Designing a nanobody against toxin HigB-2

The target is toxin HigB-2 from Pirellulaceae: MDGDELLYFVYLDEFQDDWKSIYSDDSDELSLWALEMLIMSDPEGPPIVAGTGGLRKVRFAIAESDQGKSGGVRVCYAYFAEYHIILMMMAYPKNRKDNLSANDKAGIKKYLAITEKWLEQKSRRKPRG

The starting nanobody, numbered sequentially along its chain: QVQLQESGGGLVQPGGSLRLSCAASGDLSSVKANGWYRQAPGHQRELVAVKFIGGGELYTESVKGRFTISRDNARKMVYLQMNSLKPEDTAVYYCNAFEYDSGSPLRPAYTYWGQGTQVTVSS

Computed backbone of the complex, before any changes:
Amino acid sequence: MDGDELLYFVYLDEFQDDWKSIYSDDSDELSLWALEMLIMSDPEGPPIVAGTGGLRKVRFAIAESDQGKSGGVRVCYAYFAEYHIILMMMAYPKNRKDNLSANDKAGIKKYLAITEKWLEQKSRRKPRG
Amino acid sequence: QVQLQESGGGLVQPGGSLRLSCAASGDLSSVKANGWYRQAPGHQRELVAVKFIGGGELYTESVKGRFTISRDNARKMVYLQMNSLKPEDTAVYYCNAFEYDSGSPLRPAYTYWGQGTQVTVSS
Repeated sequence: MDGDELLYFVYLDEFQDDWKSIYSDDSDELSLWALEMLIMSDPEGPPIVAGTGGLRKVRFAIAESDQGKSGGVRVCYAYFAEYHIILMMMAYPKNRKDNLSANDKAGIKKYLAITEKWLEQKSRRKPRG
Repeated sequence: QVQLQESGGGLVQPGGSLRLSCAASGDLSSVKANGWYRQAPGHQRELVAVKFIGGGELYTESVKGRFTISRDNARKMVYLQMNSLKPEDTAVYYCNAFEYDSGSPLRPAYTYWGQGTQVTVSS
């Protein structure tokens, strides 16, 4: 069995807006914690979406949305394993169109590449001395 | 740090019941939720039930109405009561403890795992 794990969750504004549109104020924090628990159990389980350079999509169906139906929510995130970071990028209900255009994928790829370079630079900072 | 140990697994007939236990030790002051997960051979681990420190509960659809998660804080125990068991419930069951540090600008999250207990529902 896997041992203990520490991850840092970073939320884009789009994800936060998406999440609030899907869940009521009463349930949005508890549902978010359950989502984090799901992702932490296997952050590399979902395959990377082709053309995105690192976007992963997971189905979150453990909590019901304000839509009243258990149709599930799709959550898109990126996992920077060397830095122990999960970047939460967007969410949408299953009954919505989930096709990413080629332009969307290219934009995501550029964003993730820039983010990884920034993380690499931060991790190589040397102390004075 | 938190240590967890599951018990209560075993062989049971379809329609039967089992109660899983998860004994927790160590510093639980930062634990915000406990979860039960399961993993069958050849499958990814799935989250089955969550019990939050504030009293809320969430369940995956396939177990709603059949499984109940509960927590006894005084005894440092988390339980999963499993009723109306089906062959598809066969798996190794793991408990976890979830914590985060709300005082950080990043939202660090940490989870602790038990070693697992086997549940087998004979067809």

All structures are computed, and every effect on binding is inferred from them rather than measured.

1. The A109->G + Y112->V variant shows reduced predicted binding relative to the starting design, the first reference. In the binder's CDR3, A109 makes a backbone hydrogen bond to target L7 and rests against F9 and M40, while Y112 meets target D4. The variant cannot be placed reliably, but smaller side chains and a more flexible backbone may loosen this segment.

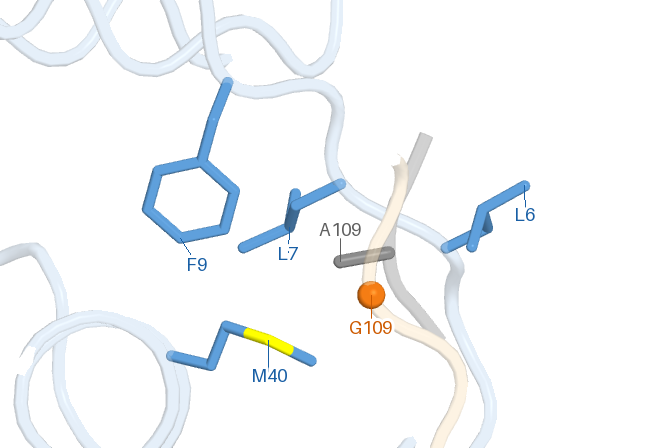
A109->G near target L7, F9 and M40, with the old side chain gray, the new one orange and target residues blue. Only one of the repeated predictions is pictured each time, with dashes for its possible hydrogen bonds; the text follows the consensus of the predictions, so the two can differ.

2. After R107->V + P108->E, the binder is predicted to lose affinity. CDR3 residue R107 pairs its backbone with target F9, touches Y11 and forms a salt bridge with E36; P108 lies against target Y8. The new pose is uncertain, although removing the binder's only salt bridge to E36 is a plausible cost.

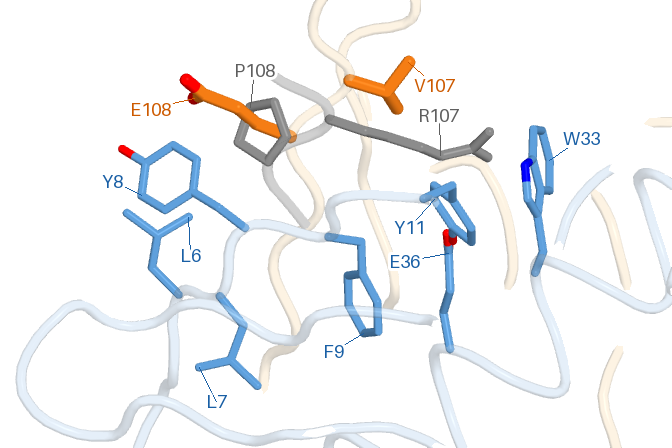
R107->V + P108->E laid onto the reference pose, near target Y8, F9, Y11 and E36.

3. K32->Q + F52->Y is a weaker predicted binder than the reference. K32 in CDR1 and F52 in CDR2 both contact W33 on a target helix, and F52 also reaches L30. A hydroxyl may suit this nonpolar patch poorly, but no dependable pose emerges to support that.

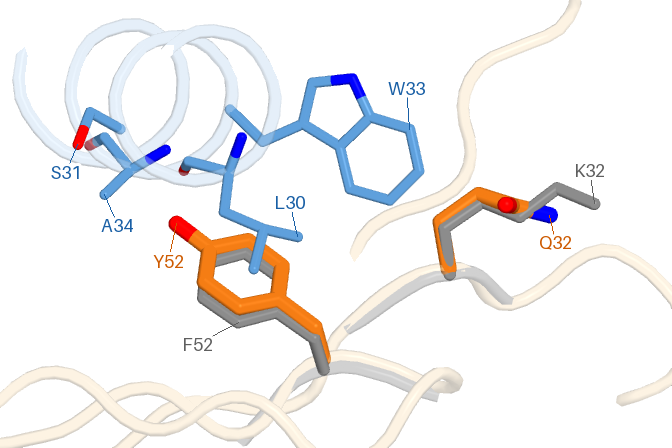
K32->Q + F52->Y laid onto the reference pose, near target L30 and W33.

4. F98->L + R107->M binds more weakly than the reference in the model. The ring of F98, in CDR3, covers target W33, E36, M37 and M40. Leucine offers less surface, and methionine cannot replace the charge of R107. Either could matter, as the variant's contacts are unresolved.

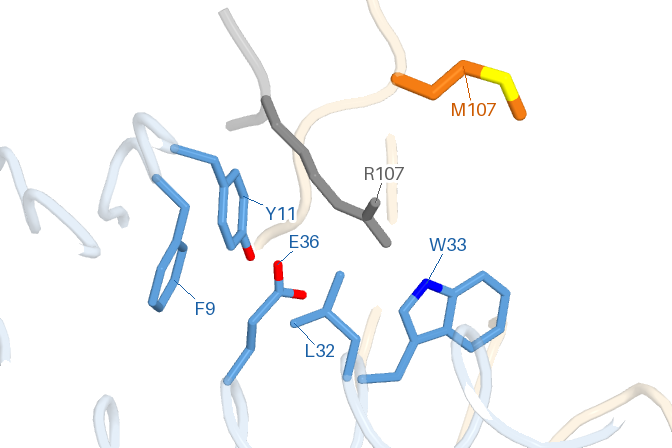
R107->M laid onto the reference pose, near target F9, Y11 and E36.

5. F52->L + L58->W + F98->K + A109->V seems to hurt predicted binding. It removes two aromatic rings from the target helix, enlarges the CDR2 residue touching target I62 and A63, and puts a branched side chain beside target F9 and M40. Without a reliable pose, no single cause stands out.

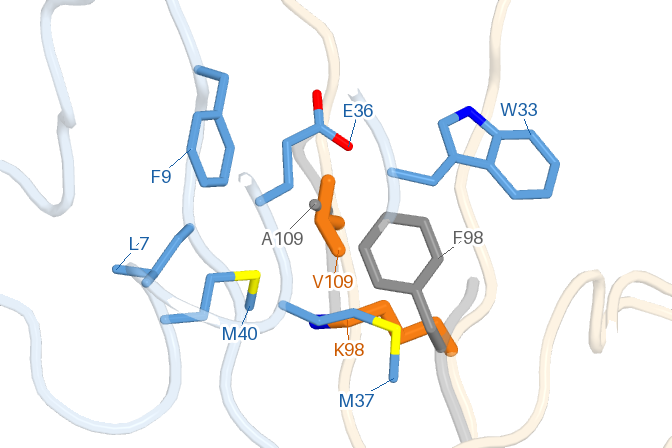
F98->K and A109->V near target F9, W33, M37 and M40.

6. The Y100->R + T111->A variant is expected to bind far more strongly, and becomes the reference. In CDR3, R100 keeps the tyrosine's contact with target W33 and takes over the E36 salt bridge from binder R107. Arginine plausibly suits this spot because it can lie along an aromatic ring while reaching a carboxylate. A111 still touches target M40, though the backbone hydrogen bond to E5 is absent here. The two contributions are not separated.

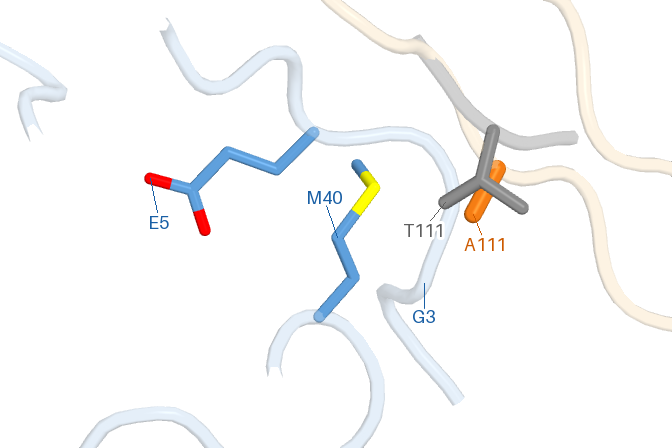
T111->A near target G3, E5 and M40.

7. The A33->R + F52->N + N96->G + Y110->V variant shows greatly reduced predicted binding. Binder position 33, in CDR1, shifts from target M37 to W33, and N52 no longer reaches target L30. In CDR3, G96 still grazes target M37 and V110 retains L6. Framework Y37 loses its hydrogen bond to the target M37 backbone, and despite some new contacts, the fit against the helix appears disturbed.

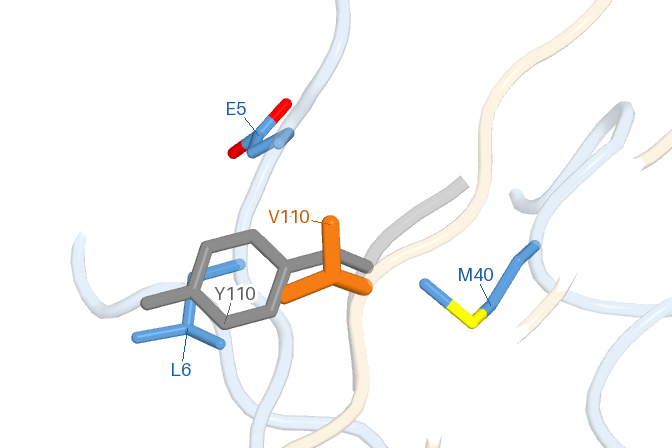
Y110->V near target E5, L6 and M40.

8. After K32->I + V50->R + Y59->D + Y110->R, predicted affinity falls sharply. The original residues contact target W33, M37, the A63 backbone and L6, respectively. Replacing the compact V50 of CDR2 with a long, charged residue beside M37 could be costly, but the pose is too uncertain to assign blame.

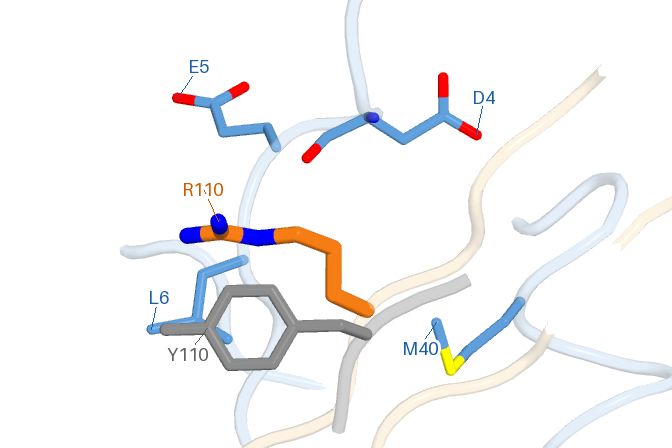
Y110->R near target D4, E5 and L6.

9. P105->Y + P108->E is a weaker predicted binder than the reference. In CDR3, P105 only brushes target F9, and tyrosine finds no steady partner. E108 keeps the proline's contacts with target L6 and Y8. These contacts do little to explain the loss.

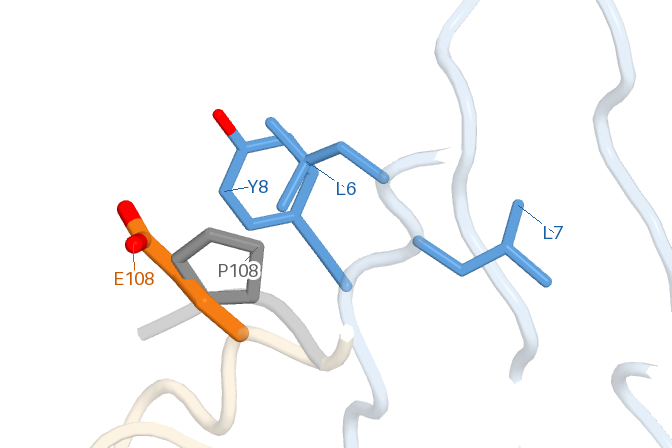
P108->E near target L6, L7 and Y8.

10. L28->T + R107->V binds about as strongly as the reference in the model, and is not kept. Position 28 in CDR1 has no lasting target contact, and either residue at 107 merely grazes target Y8. With binder R100 now pairing with target E36, R107 appears dispensable.

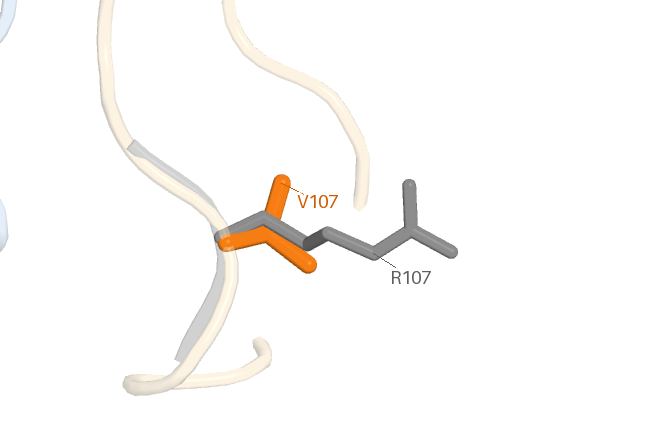
R107->V, with no target residue close enough to be drawn.

11. P108->E + A109->S seems to hurt predicted binding. E108 touches target Y8 but loses L6. S109 preserves the alanine's contacts and adds a hydrogen bond to target E36. That bond may not repay the cost of placing a hydroxyl beside the nonpolar F9 and M40.

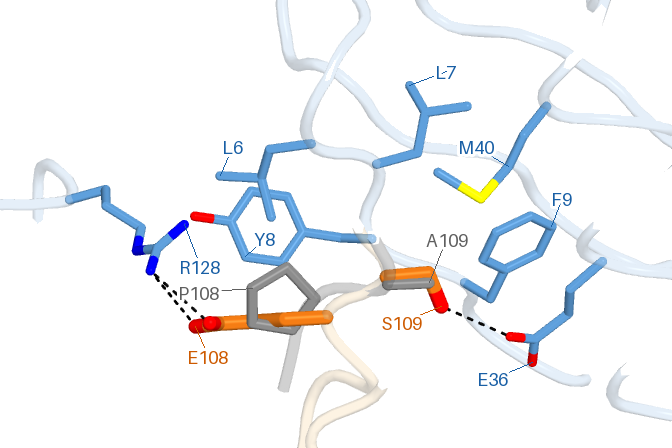
P108->E + A109->S near target L6, Y8, F9, E36 and M40.

12. The L106->Y + R107->V + P108->E + Y110->R variant is expected to bind more strongly, and all four replacements enter the reference. Y106 lies against target Y8, which leucine scarcely reached. V107 restores the backbone hydrogen bond to target F9 and the contact with Y11, while E108 retains L6 and Y8. R110 keeps target L6 and adds a salt bridge with D4. Together they appear to seat CDR3 better along the target strand, although three of them also occur in earlier, weaker variants.

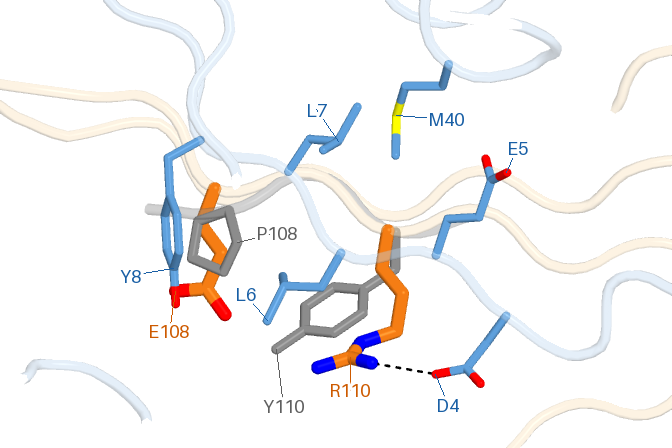
P108->E and Y110->R near target D4, L6 and Y8.

13. The S30->R + Y106->V variant shows essentially unchanged predicted binding, so the reference stands. Neither residue at position 30 in CDR1 holds a target contact. V106 still rests on target Y8, suggesting that this contact does not require an aromatic ring.

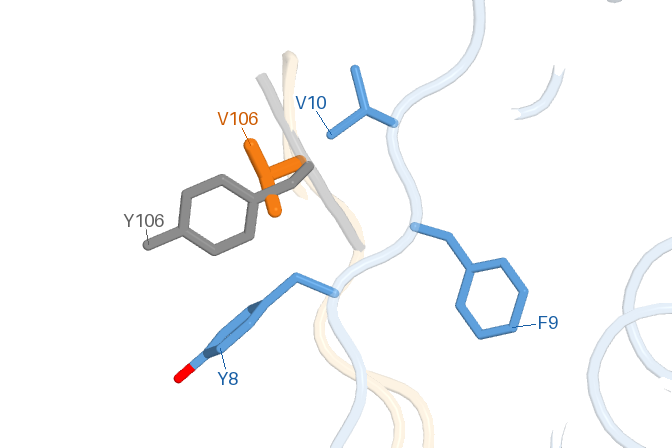
Y106->V near target Y8, F9 and V10.

14. After G35->S + V50->F + P105->V + A109->Y, the binder suffers a large predicted loss of affinity. Binder positions 35 and 105 remain marginal contacts, and F50 still meets target M37. Y109 adds a hydrogen bond to target E36, but binder F98 and R100 stop packing against that residue, and framework L47 loses target L38. The larger rings may be crowding their neighbors.

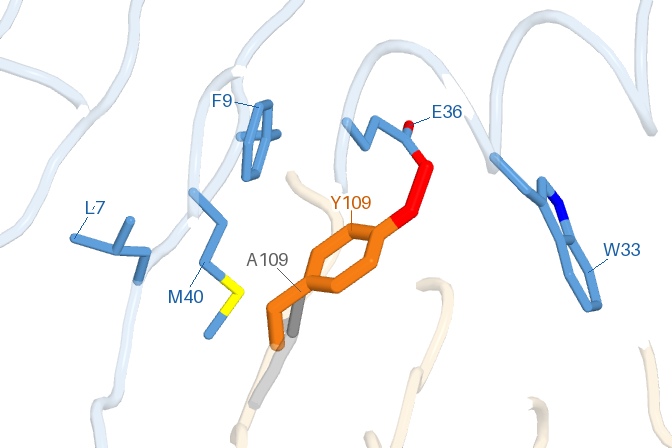
A109->Y near target F9, E36 and M40.

15. Y106->N + R110->I is a weaker predicted binder than the reference. N106 leaves target Y8 and only skims F9 and V10. I110 retains target L6 but gives up the D4 salt bridge. Two features gained in variant 12 thus disappear, and either may account for the decline.

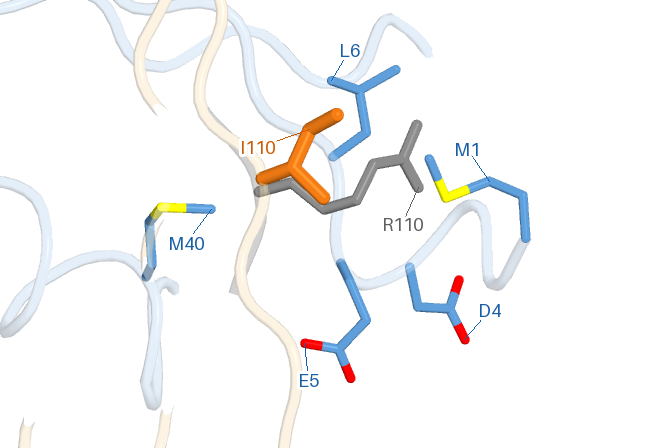
R110->I near target D4, E5 and L6.

16. G35->A + G55->D + R100->Y + Y112->R binds far more weakly in the model. Binder A35 stays at the fringe of target M37, and D55 in CDR2 loses a faint contact with target L30. Y100 keeps target W33 but loses the E36 salt bridge, while R112 gains one with target D4. Read with variant 6, this suggests that the bridge to E36 is especially valuable.

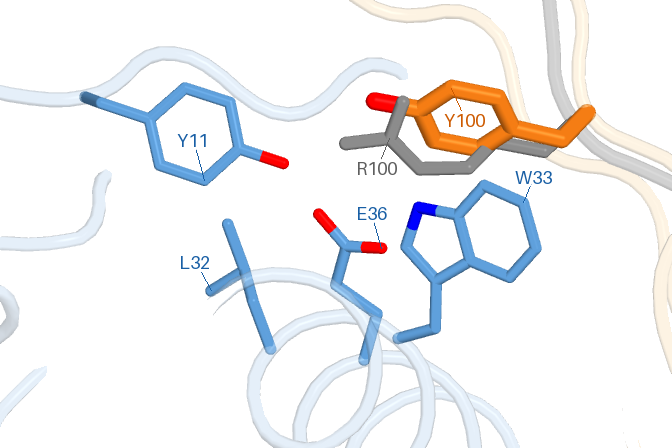
R100->Y near target W33 and E36.

17. Y106->I + E108->M + A109->V + A111->R seems to hurt predicted binding severely. The first three preserve their contacts. R111 keeps the backbone hydrogen bond to target E5 that A111 makes in this reference, and adds a salt bridge to E5 and a hydrogen bond to S41. However, framework Y37 and L47 lose contacts with target M37, L38 and S41. Extra bulk near target M40 may displace the framework from the helix.

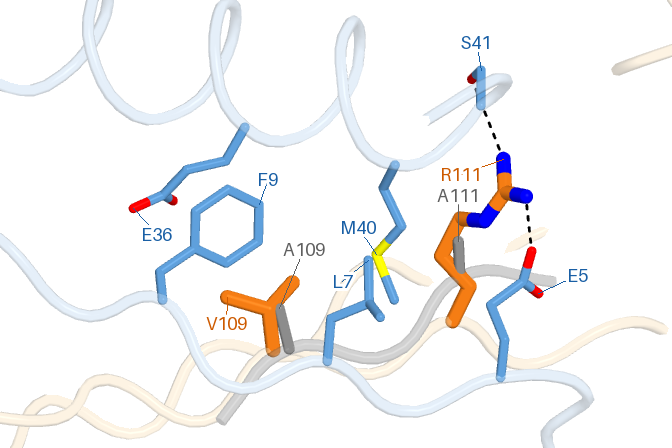
A109->V and A111->R near target E5, F9, M40 and S41.

18. The R100->L + R110->F variant is expected to bind far more weakly than the reference. Neither nonpolar side chain can form the arginines' salt bridges with target E36 and D4. Losing both is a likely explanation, though the variant has no trustworthy pose.

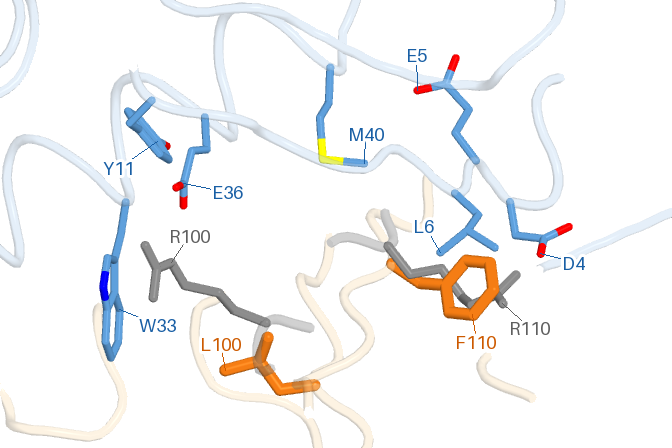
R100->L + R110->F laid onto the reference pose, near target D4, L6, W33 and E36.

The best design is variant 12, which carries Y100->R + L106->Y + R107->V + P108->E + Y110->R + T111->A. Its interface is modelled with confidence, and its predicted binding is far better than that of the starting design.

Its sequence is: QVQLQESGGGLVQPGGSLRLSCAASGDLSSVKANGWYRQAPGHQRELVAVKFIGGGELYTESVKGRFTISRDNARKMVYLQMNSLKPEDTAVYYCNAFERDSGSPYVEARAYWGQGTQVTVSS

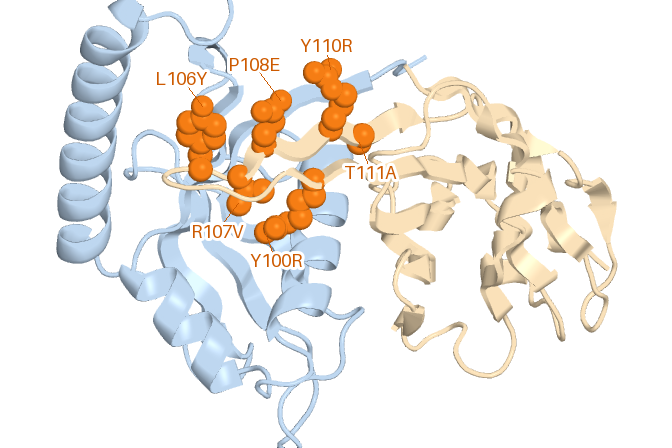
The whole final complex, with the target pale blue, the binder pale orange and side chains that differ from the start as orange spheres.

The predictions favor a binder that holds both the target's N-terminal strand and the helix around W33 and M37. Binder positions 107, 109 and 111 pair their backbones with target F9, L7 and E5. Alanine appears to suit 109 and 111, both beside target M40, and either tyrosine or valine at 106 can meet target Y8. Arginine is favored at 100, against target W33 and E36, and at 110, against target L6 and D4. The helix otherwise takes mostly nonpolar partners: binder F52 and F98, the compact A33 and V50, and framework Y37 and L47.

The predictions argue against removing those arginines or phenylalanines, enlarging positions 33, 50, 109 or 111, and adding polar contacts at the expense of existing packing. Because every variant combines replacements, these preferences remain inferences.